Designing a nanobody against an Armatimonas dehydrogenase

A tryptophan on a loop is the most distinctive residue of this binding site, offering a broad ring for packing near a stretch rich in arginine. The target is an NAD(P)-dependent dehydrogenase of the short-subunit alcohol dehydrogenase family, from Armatimonas. The binder is a 112-residue nanobody with three binding loops, CDR1 to CDR3.

Target sequence: MKEQTAYVTGADRGLGLGFTKALLERGFRVFAGEYGLDGAGLDTLAKTHGERLHRIALDVSCDRSVLRAADKLREHCEHLDLLINNAAILGDFTGSITDPLDFTLMQEVYNVNSLGPLRVAQSVFGHLTRGSLKKLVNISSEAGSMEQSRRTNRKLRYGYCMSKAALNVQTVILANHAHEHDIESYLFDPGWMRSFMHGTKNLKATQEPDDTAQTILATVLDRPHPGYLYMTHEGQRYDW

Starting nanobody: EVQLVESGGGLVQAGGSLRLSCVASGISVYFNALAWYRQPPGNERDWVATIHGEQIFYADSVKGRFTVSRDNAKNTLYLQMNSLEPEDTATYYCWDYENNIWGQGTLVTVSS

Modelled complex:
């Protein structure tokens, strides 16, 4: 059987580390893109999985970093079966329209959360078309849903919400083109996990990133595509 | 205007039970991520539980004893507290993550 390959961004902690772990346990060769600030989780996985884990320095906000990471990936494989765009930043979570808003920070959030996935997908699209599984996964958020922002009466988090809504739109556009190459696209709200509870101290969630990663991967790898793009971590259709 | 109003606090003996209510207006108890926090006398606020849609999370110190629920028709979040201990004495707050809005709190005193 041909070795299956995966590329995961933001792989050094949280949900990205969970994806990396779950994919290695499934026998994938994993290219783990890391920003480089905390390597402890990947150090542990490297001891268990050896040469099937490739750690790649990756800043998705930087054109040159994305291109260098893609070159390193090409040195080890001629195809890519699965891309998971997981890297993201939160930005300012507390500013309303009546507060001073930091528009420079919003541009940084947009650059990472919206443009980053597009850069990465573009850099390896050819490899995806040569893969056997042909799966493209973008990790979004319920924050990207216009319906959710309306029905929660949300007044905060402009940068993050706008960045995830932009990711949603660009994923629709990308999916239309990717479909012509038999690439199946997925756009997930990962739900709430301990690692996602911004600003909350001493929070202990019952849902671990590893469990969420397994659930998302079951939808992507173990079941037929559901026929809709935007979904919960359990595979249920989500409102735009 | 978003408002959260807690009620149901009071004095209870150790081993007893109380049910706290948080009535929300201007937001949805189903769609908003909401949490219970508590502030023991002289201490910082501690997280108790979070609910968002069908996901519910509990702090280890209350797991198995406290239960979060809601009534969507009344737009009300509940905290059922069983097997209360003196260490559970605190002012209990509900919190709307979406807007960073706190209620005024309701005091729970557990006597030995």
């Amino acid at each position: 059987m041909k070795e299956q390959t995966a590329y995961v961004t933001g792989a050094d902690r949280g949900l990205g580390l969970g994806f990396t772990k779950a994919l290695l346990e499934r026998g994938f060769r994993v290219f783990a893109g890391e920003y480089g600030l905390d390597g402890a989780g990947l150090d542990t996985l490297a001891k268990t999985h050896g040469e099937r884990l490739h750690r790649i320095a990756l800043d998705v906000s930087c054109d040159r970093s994305v291109l260098r990471a893609a070159d390193k990936l090409r040195e080890h494989c001629e195809h890519l079966d699965l891309l998971i765009n997981n890297a993201a930043i939160l930005g300012d979570f507390t500013g309303s329209i009546t507060d001073p808003l930091d528009f420079t920070l919003m541009q940084e959030v947009y650059n990472v959360n919206s443009l980053g996935p597009l850069r990465v997908a573009q850099s390896v699209f050819g490899h995806l078309t040569r893969g056997s599984l042909k799966k493209l996964v973008n990790i979004s958020s319920e924050a990207g849903s216009m319906e959710q922002s309306r029905r929660t009466n949300r007044k905060l988090r402009y940068g993050y919400c706008m960045s995830k809504a932009a990711l949603n739109v660009q994923t629709v556009i990308l999916a239309n083109h990717a479909h012509e190459h038999d690439i199946e696209s997925y756009l997930f709200d990962p739900g709430w996990m301990r690692s996602f509870m911004h600003g909350t101290k001493n929070l202990k969630a019952t849902q671990e990133p590893d469990d969420t990663a397994q659930t998302i991967l079951a939808t992507v790898l173990d079941r037929p595509h559901p026929g809709y793009l935007y979904m919960t971590h359990e595979g249920q259709r989500y409102d735009w | 205007e978003v408002q959260l109003v807690e009620s149901g606090g009071g004095l209870v003996q150790a081993g007893g039970s109380l049910r706290l209510s948080c009535v929300a207006s201007g937001i949805s108890v189903y769609f908003n991520a909401l949490a219970w926090y508590r502030q023991p006398p002289g201490n910082e606020r501690d997280w108790v539980a979070t609910i968002h849609g069908e996901q519910i999370f509990y702090a280890d110190s209350v797991k198995g004893r406290f239960t979060v629920s809601r009534d969507n028709a009344k737009n009300t979040l509940y905290l059922q507290m069983n097997s209360l201990e003196p260490e559970d004495t605190a002012t209990y707050y509900c919190w709307d993550y979406e807007n960073n809005i706190w209620g005024q709190g309701t005091l729970v005193t557990v006597s030995s």

Nothing here is measured in a laboratory: both structures and outcomes are computed. Residues are numbered sequentially along each chain, without an antibody numbering scheme.

1. The substitution p.Glu98Asp shortens an acidic CDR3 side chain that rests against target Thr152 and forms salt bridges with Arg154 and Arg157, but also lies near the target's acidic Glu142. The computed result is essentially unaltered binding. Asp98 keeps the Arg154 bridge and remains near Glu142, so any repulsion probably persists. The starting design stays.

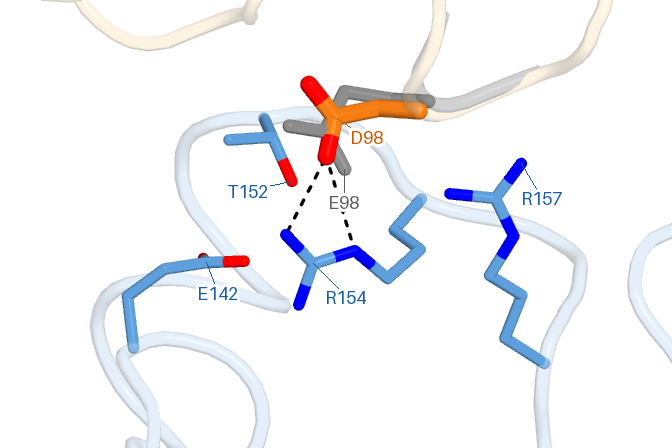
Close-up of p.Glu98Asp, with the old side chain gray, the new one orange, and target Glu142, Thr152, Arg154 and Arg157 blue. Only one of the repeated predictions is pictured each time, with dashes for its possible hydrogen bonds; the discussion ignores those that don't recur across predictions.

2. In CDR1, p.Asn32Tyr replaces an asparagine that sits against target Thr152 and hydrogen-bonds to its backbone. When it is introduced, predicted binding is greatly weakened. The variant cannot be placed reliably, but a bulky ring may be a poor substitute for a small amide so close to the target's main chain.

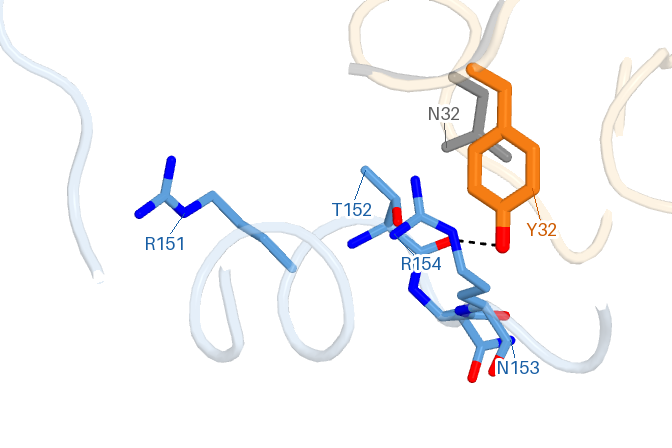
Close-up of p.Asn32Tyr with target Arg151, Thr152, Asn153 and Arg154.

3. The pair p.Gly26Ala + p.Tyr97Val alters a CDR1 glycine whose backbone bonds to target Asn153, and a CDR3 tyrosine nestled against target Phe93, Arg157 and Trp192. It yields a binder expected to grip less firmly. The new arrangement is uncertain. Valine may be too short to replace the ring, although neither substitution is tested alone.

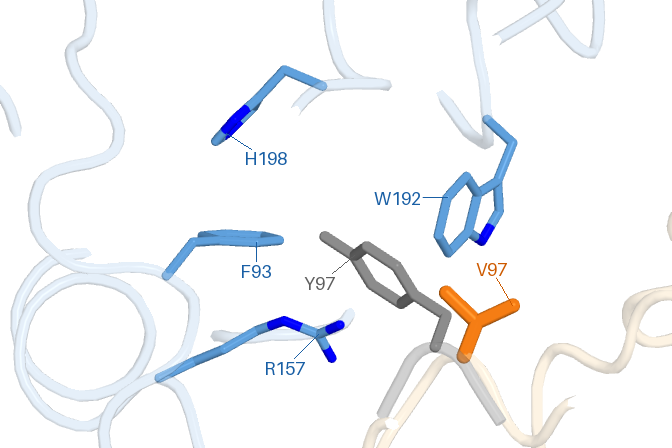
Close-up of p.Tyr97Val with target Phe93, Arg157 and Trp192.

4. Next comes p.His52Tyr + p.Phe57Tyr + p.Tyr97Leu + p.Glu98Asp. In CDR2, His52 touches target Glu142 and hydrogen-bonds to Trp192, and Phe57 meets target Trp192 and Gln207; both CDR3 residues contact target Arg157. The prediction is a far looser binder, with no dependable geometry. Since p.Glu98Asp is neutral alone, suspicion falls on the other substitutions, all around target Trp192.

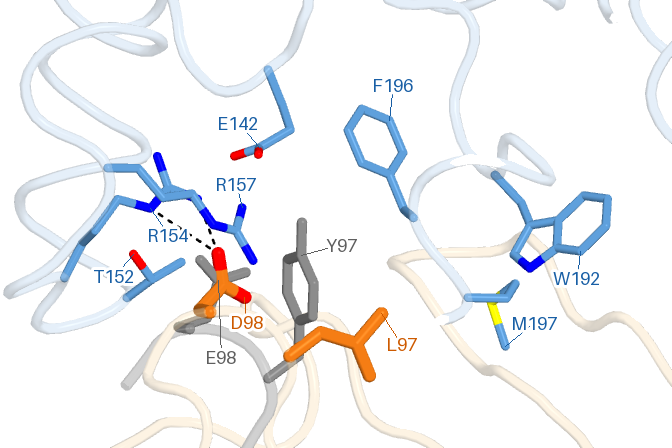
Close-up of p.Tyr97Leu + p.Glu98Asp with target Glu142, Arg154, Arg157 and Trp192.

5. With p.Gln55Glu, a charge is added to a CDR2 residue that leans on target Trp192 and hydrogen-bonds to its backbone. Following this substitution, the nanobody is predicted to bind about as strongly as before. Glu55 only grazes target Trp192 and His233, suggesting that the glutamine's bond contributes little here. The substitution is not kept.

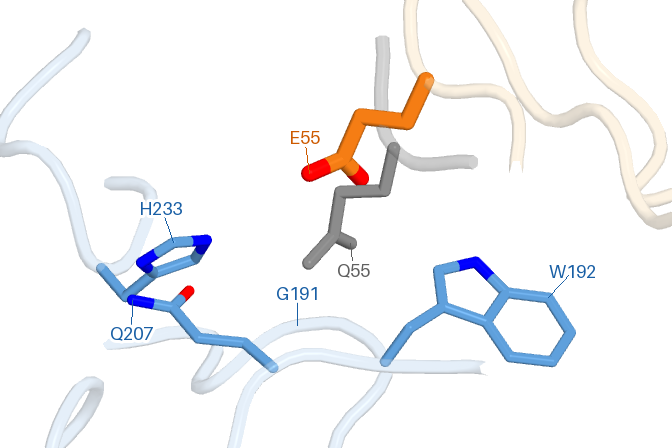
Close-up of p.Gln55Glu with target Gly191, Trp192 and His233.

6. The variant p.Gln55Glu + p.Phe57Tyr + p.Tyr97Met + p.Glu98Asp changes three binder residues that touch target Trp192, along with the acid paired with target Arg154 and Arg157. Think of it as a predicted downgrade to binding. Its contacts cannot be trusted. Both acidic substitutions are neutral alone, which hints at position 57, the lost ring at 97, or a combined effect.

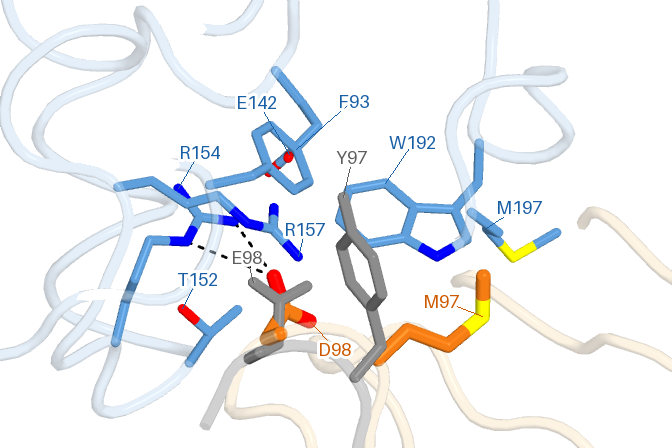
Close-up of p.Tyr97Met + p.Glu98Asp with target Phe93, Glu142, Arg157 and Trp192.

7. The substitution p.Glu98Gln preserves side-chain length but removes the charge that faces target Glu142, Arg154 and Arg157. The computed result is tighter binding, making this the best design so far. Gln98 lies against target Thr152 and Arg154. The backbone of binder Tyr97 gains a hydrogen bond to target Arg157, while framework Tyr37 loses one to target Thr200. Both shifts also accompany the neutral p.Glu98Asp, so relief of repulsion from Glu142 is the likelier explanation.

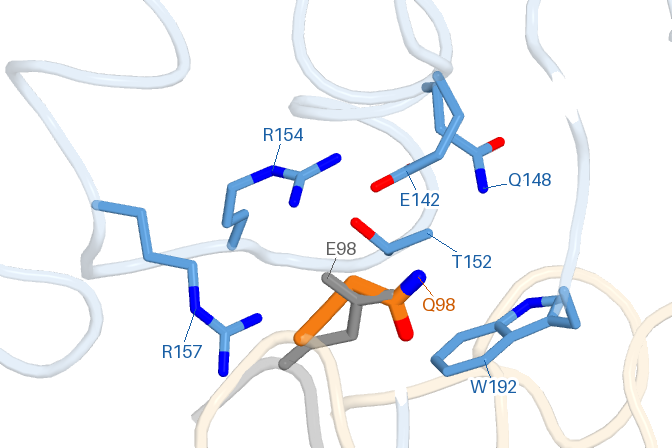
Close-up of p.Glu98Gln with target Glu142, Thr152, Arg154 and Arg157.

8. In CDR3, p.Asn100Arg replaces a residue that only brushes target Thr94, Leu156 and Arg157. When it is introduced into the best design so far, modelled binding is greatly weakened. No reliable placement emerges. A long, positive side chain may crowd this spot or be repelled by the target's Arg157.

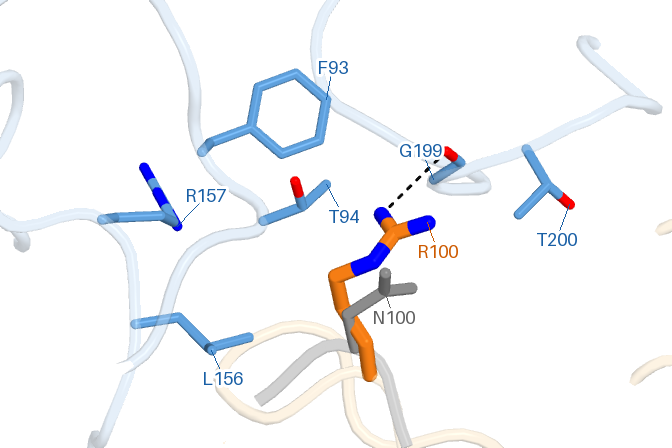
Close-up of p.Asn100Arg with target Thr94, Leu156 and Arg157.

9. The substitution p.Phe31Trp enlarges a CDR1 residue whose ring rests on target Arg151 and whose backbone bonds to target Gln148. It yields a binder expected to grip about as firmly, and is not kept. Both contacts persist, and binder Thr50 now meets target Trp192. Either ring apparently serves against the arginine.

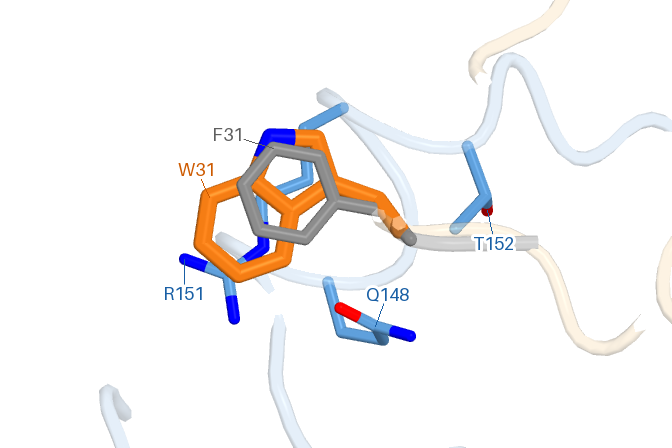
Close-up of p.Phe31Trp with target Gln148, Arg151 and Thr152.

10. Consider p.Gly26Gln + p.Phe31Trp + p.Thr50Leu + p.Phe57Arg. The CDR1 pair contacts target Asn153, Gln148 and Arg151, while CDR2 residues Thr50 and Phe57 merely skim target Met197 and Trp192, respectively. The prediction is a tighter binder, and all four substitutions are carried forward. The CDR1 contacts are unchanged, Leu50 finds no stable partner, and Arg57 just reaches target Thr212. These contacts do not explain the gain.

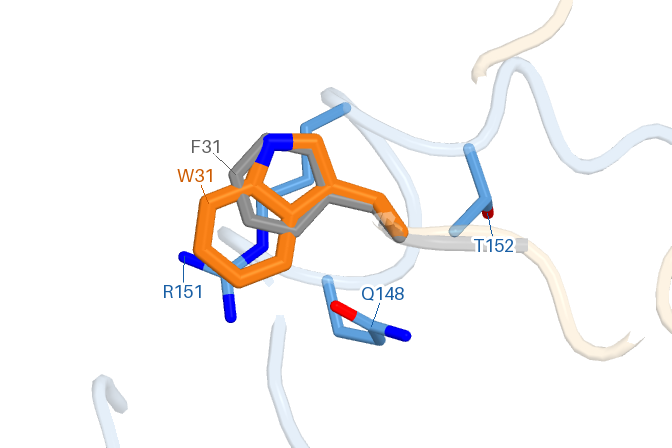
Close-up of p.Phe31Trp within the combined variant, with target Gln148, Arg151 and Thr152.

11. The pair p.Asn32Pro + p.Tyr97Gly replaces the amide bonded to target Thr152 and the ring now lying against target Phe93, Arg157 and Phe196. Following these substitutions, the nanobody is predicted to bind far more weakly, and its position is unresolved. Proline restricts the backbone and lacks the amide, while glycine offers no side chain, so either could be responsible.

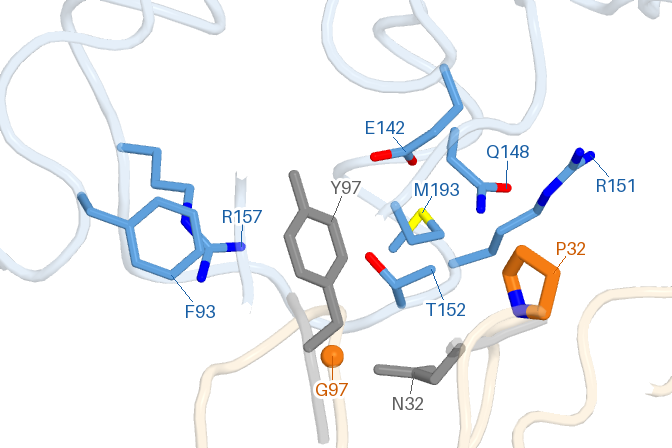
Close-up of p.Asn32Pro + p.Tyr97Gly laid onto the earlier design's pose, with target Phe93, Thr152 and Arg157.

12. In p.Ser28Thr + p.Leu50Gln + p.Arg57Thr + p.Tyr97Phe, only Tyr97 starts closely engaged, with target Phe93, Arg157 and Phe196. Binder Ser28, in CDR1, and Arg57 graze target Arg151 and Thr212, and Leu50 has no regular partner. Think of this set as a predicted downgrade. Phe97 keeps the tyrosine's contacts and, like Gln50, gains target Trp192; Thr28 stays marginal and Thr57 makes no lasting contact. The missing tyrosine hydroxyl might matter, but the contacts leave the loss unexplained.

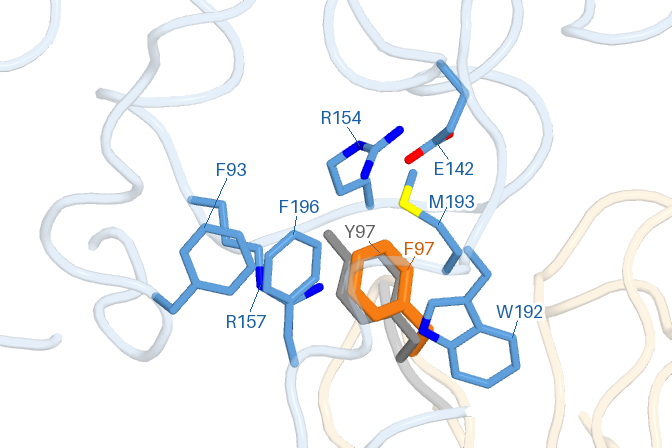
Close-up of p.Tyr97Phe with target Phe93, Arg157, Trp192 and Phe196.

13. In CDR2, p.Gly53Arg + p.Gln55Glu replaces a glycine without persistent contacts and a glutamine that now only skims target Gly191 and His233. The computed result is tighter binding, and both substitutions join the best design so far. Arg53 lies against target Tyr238 and hydrogen-bonds to it. Glu55 settles against target Gly191 and Trp192, bonding to the latter's backbone. Binder His52 also gains contact with target Glu142, and Gln98 a backbone bond to target Arg157. Because p.Gln55Glu is neutral in the starting design, the arginine's reach plausibly helps, but the two may act together.

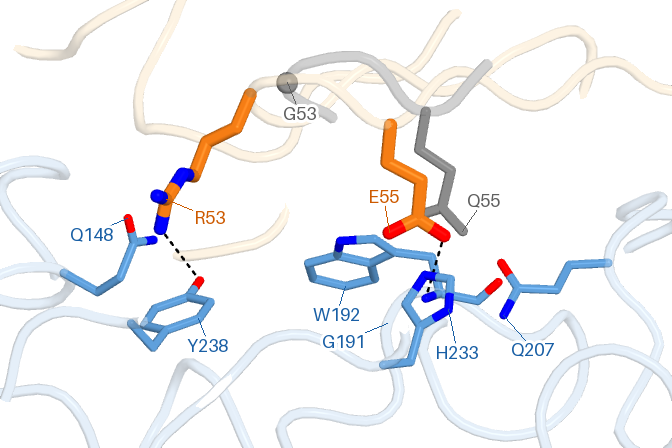
Close-up of p.Gly53Arg + p.Gln55Glu with target Gly191, Trp192 and Tyr238.

14. The variant p.Arg53Gln + p.Glu55Gln + p.Arg57Tyr + p.Gln98Asp alters residues touching target Tyr238, Trp192 and Gln207, plus the glutamine now hydrogen-bonded to target Glu142. When it is introduced, predicted binding is weakened. Gln53 and Gln55 keep hydrogen bonds to the same partners, and Tyr57 meets target Trp192. Asp98 restores salt bridges to target Arg154 and Arg157 but returns a negative charge to the vicinity of Glu142. That repulsion may contribute, though it is not isolated here.

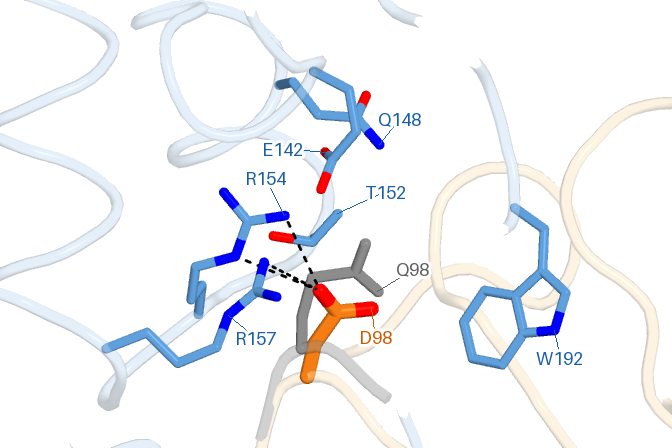
Close-up of p.Gln98Asp with target Glu142, Arg154 and Arg157.

15. Now take p.Leu50Lys + p.Arg57Leu + p.Ala59Val + p.Asn99Leu. Binder Leu50 and Arg57 currently touch target Trp192 and Gln207, Ala59 in CDR2 has no stable partner, and Asn99 in CDR3 hydrogen-bonds to the backbone of target Asn153 and Lys155. The set yields a binder expected to grip far less firmly, with no trustworthy placement. Leucine cannot make the asparagine's side-chain bonds, and lysine may bury a charge beside Trp192; either could be costly.

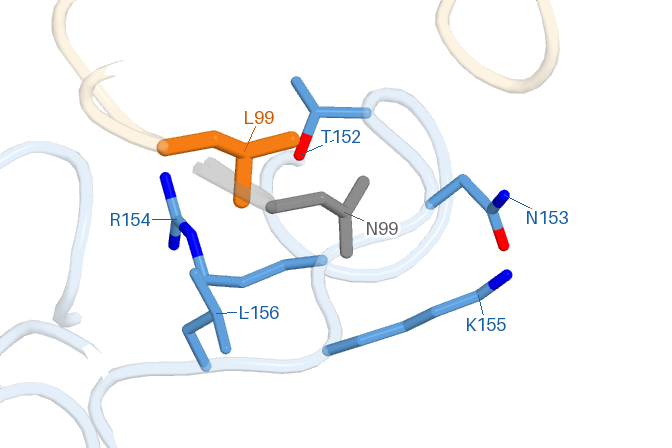
Close-up of p.Asn99Leu with target Asn153, Arg154 and Lys155.

16. Within CDR2, p.Arg53Phe + p.Glu55Asn + p.Tyr58Glu + p.Ala59Trp changes the residues bonded to target Tyr238 and Trp192, and two without lasting contacts. The prediction is a looser binder. Phe53 touches Tyr238 without a hydrogen bond, and Asn55 only brushes the target. Binder His52 loses its packing with target Glu142, and Gln98 its backbone bond to Arg157. Trp59 reaches target Asn202 and Arg57 forms a salt bridge with target Glu208, but these additions seem not to make up for the slacker fit elsewhere.

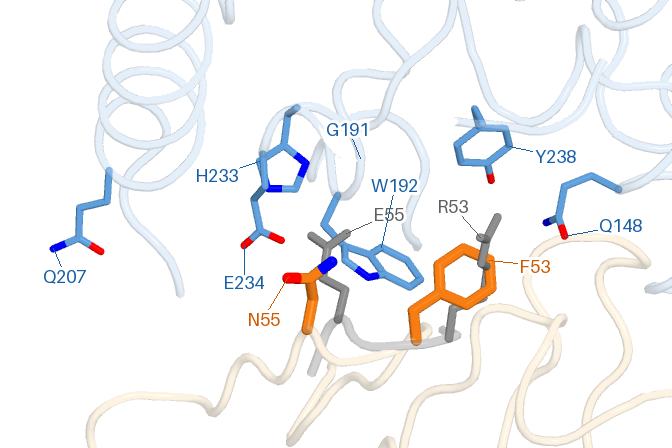
Close-up of p.Arg53Phe + p.Glu55Asn with target Trp192, His233 and Tyr238.

17. The reversion p.Trp31Phe shrinks the CDR1 ring resting on target Arg151. Following it, the nanobody is predicted to bind about as strongly as before, so Trp31 stays. Phe31 makes the same contacts. Binder Arg53 switches its hydrogen bond from target Tyr238 to Gln148, and Gln98 loses its backbone bond to target Arg157, suggesting that neither original bond is indispensable.

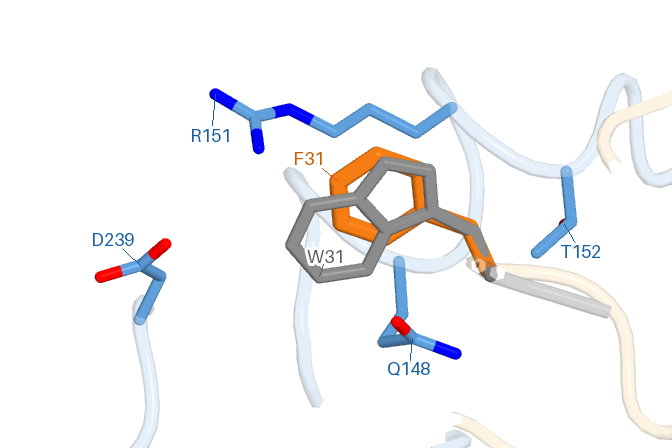
Close-up of p.Trp31Phe with target Gln148, Arg151 and Asp239.

The best design overall is variant 13, which carries p.Gly26Gln + p.Phe31Trp + p.Thr50Leu + p.Gly53Arg + p.Gln55Glu + p.Phe57Arg + p.Glu98Gln. It is predicted to bind far better than the start, with moderate confidence in the modelled interface.

Final nanobody: EVQLVESGGGLVQAGGSLRLSCVASQISVYWNALAWYRQPPGNERDWVALIHREEIRYADSVKGRFTVSRDNAKNTLYLQMNSLEPEDTATYYCWDYQNNIWGQGTLVTVSS

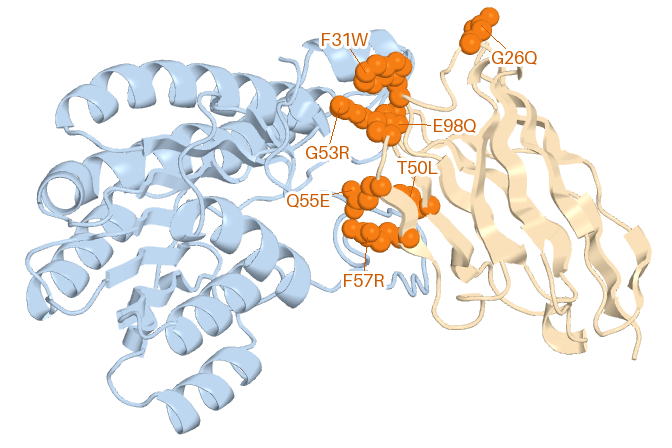
The final complex, with the target pale blue, the binder pale orange, and side chains that differ from the start as orange spheres.

What does this target want from a binder? The predictions favor surrounding target Trp192 with binder Ala33, Leu50, His52, Glu55 and Tyr97. They favor Arg53, reaching target Tyr238, together with Glu55. At binder position 98 they prefer neutral glutamine to an acid, probably because target Glu142 lies beside the arginines. Against target Arg151, phenylalanine and tryptophan serve about equally at position 31.

The predictions also favor keeping the small amides of binder Asn32 and Asn99, which bond to the target's backbone at Thr152, Asn153 and Lys155. They argue against tyrosine at 32 and arginine at 100. Every variant replacing Tyr97 fares worse, as do those replacing His52 or Asn99, so these are best retained, although that evidence comes only from combined substitutions.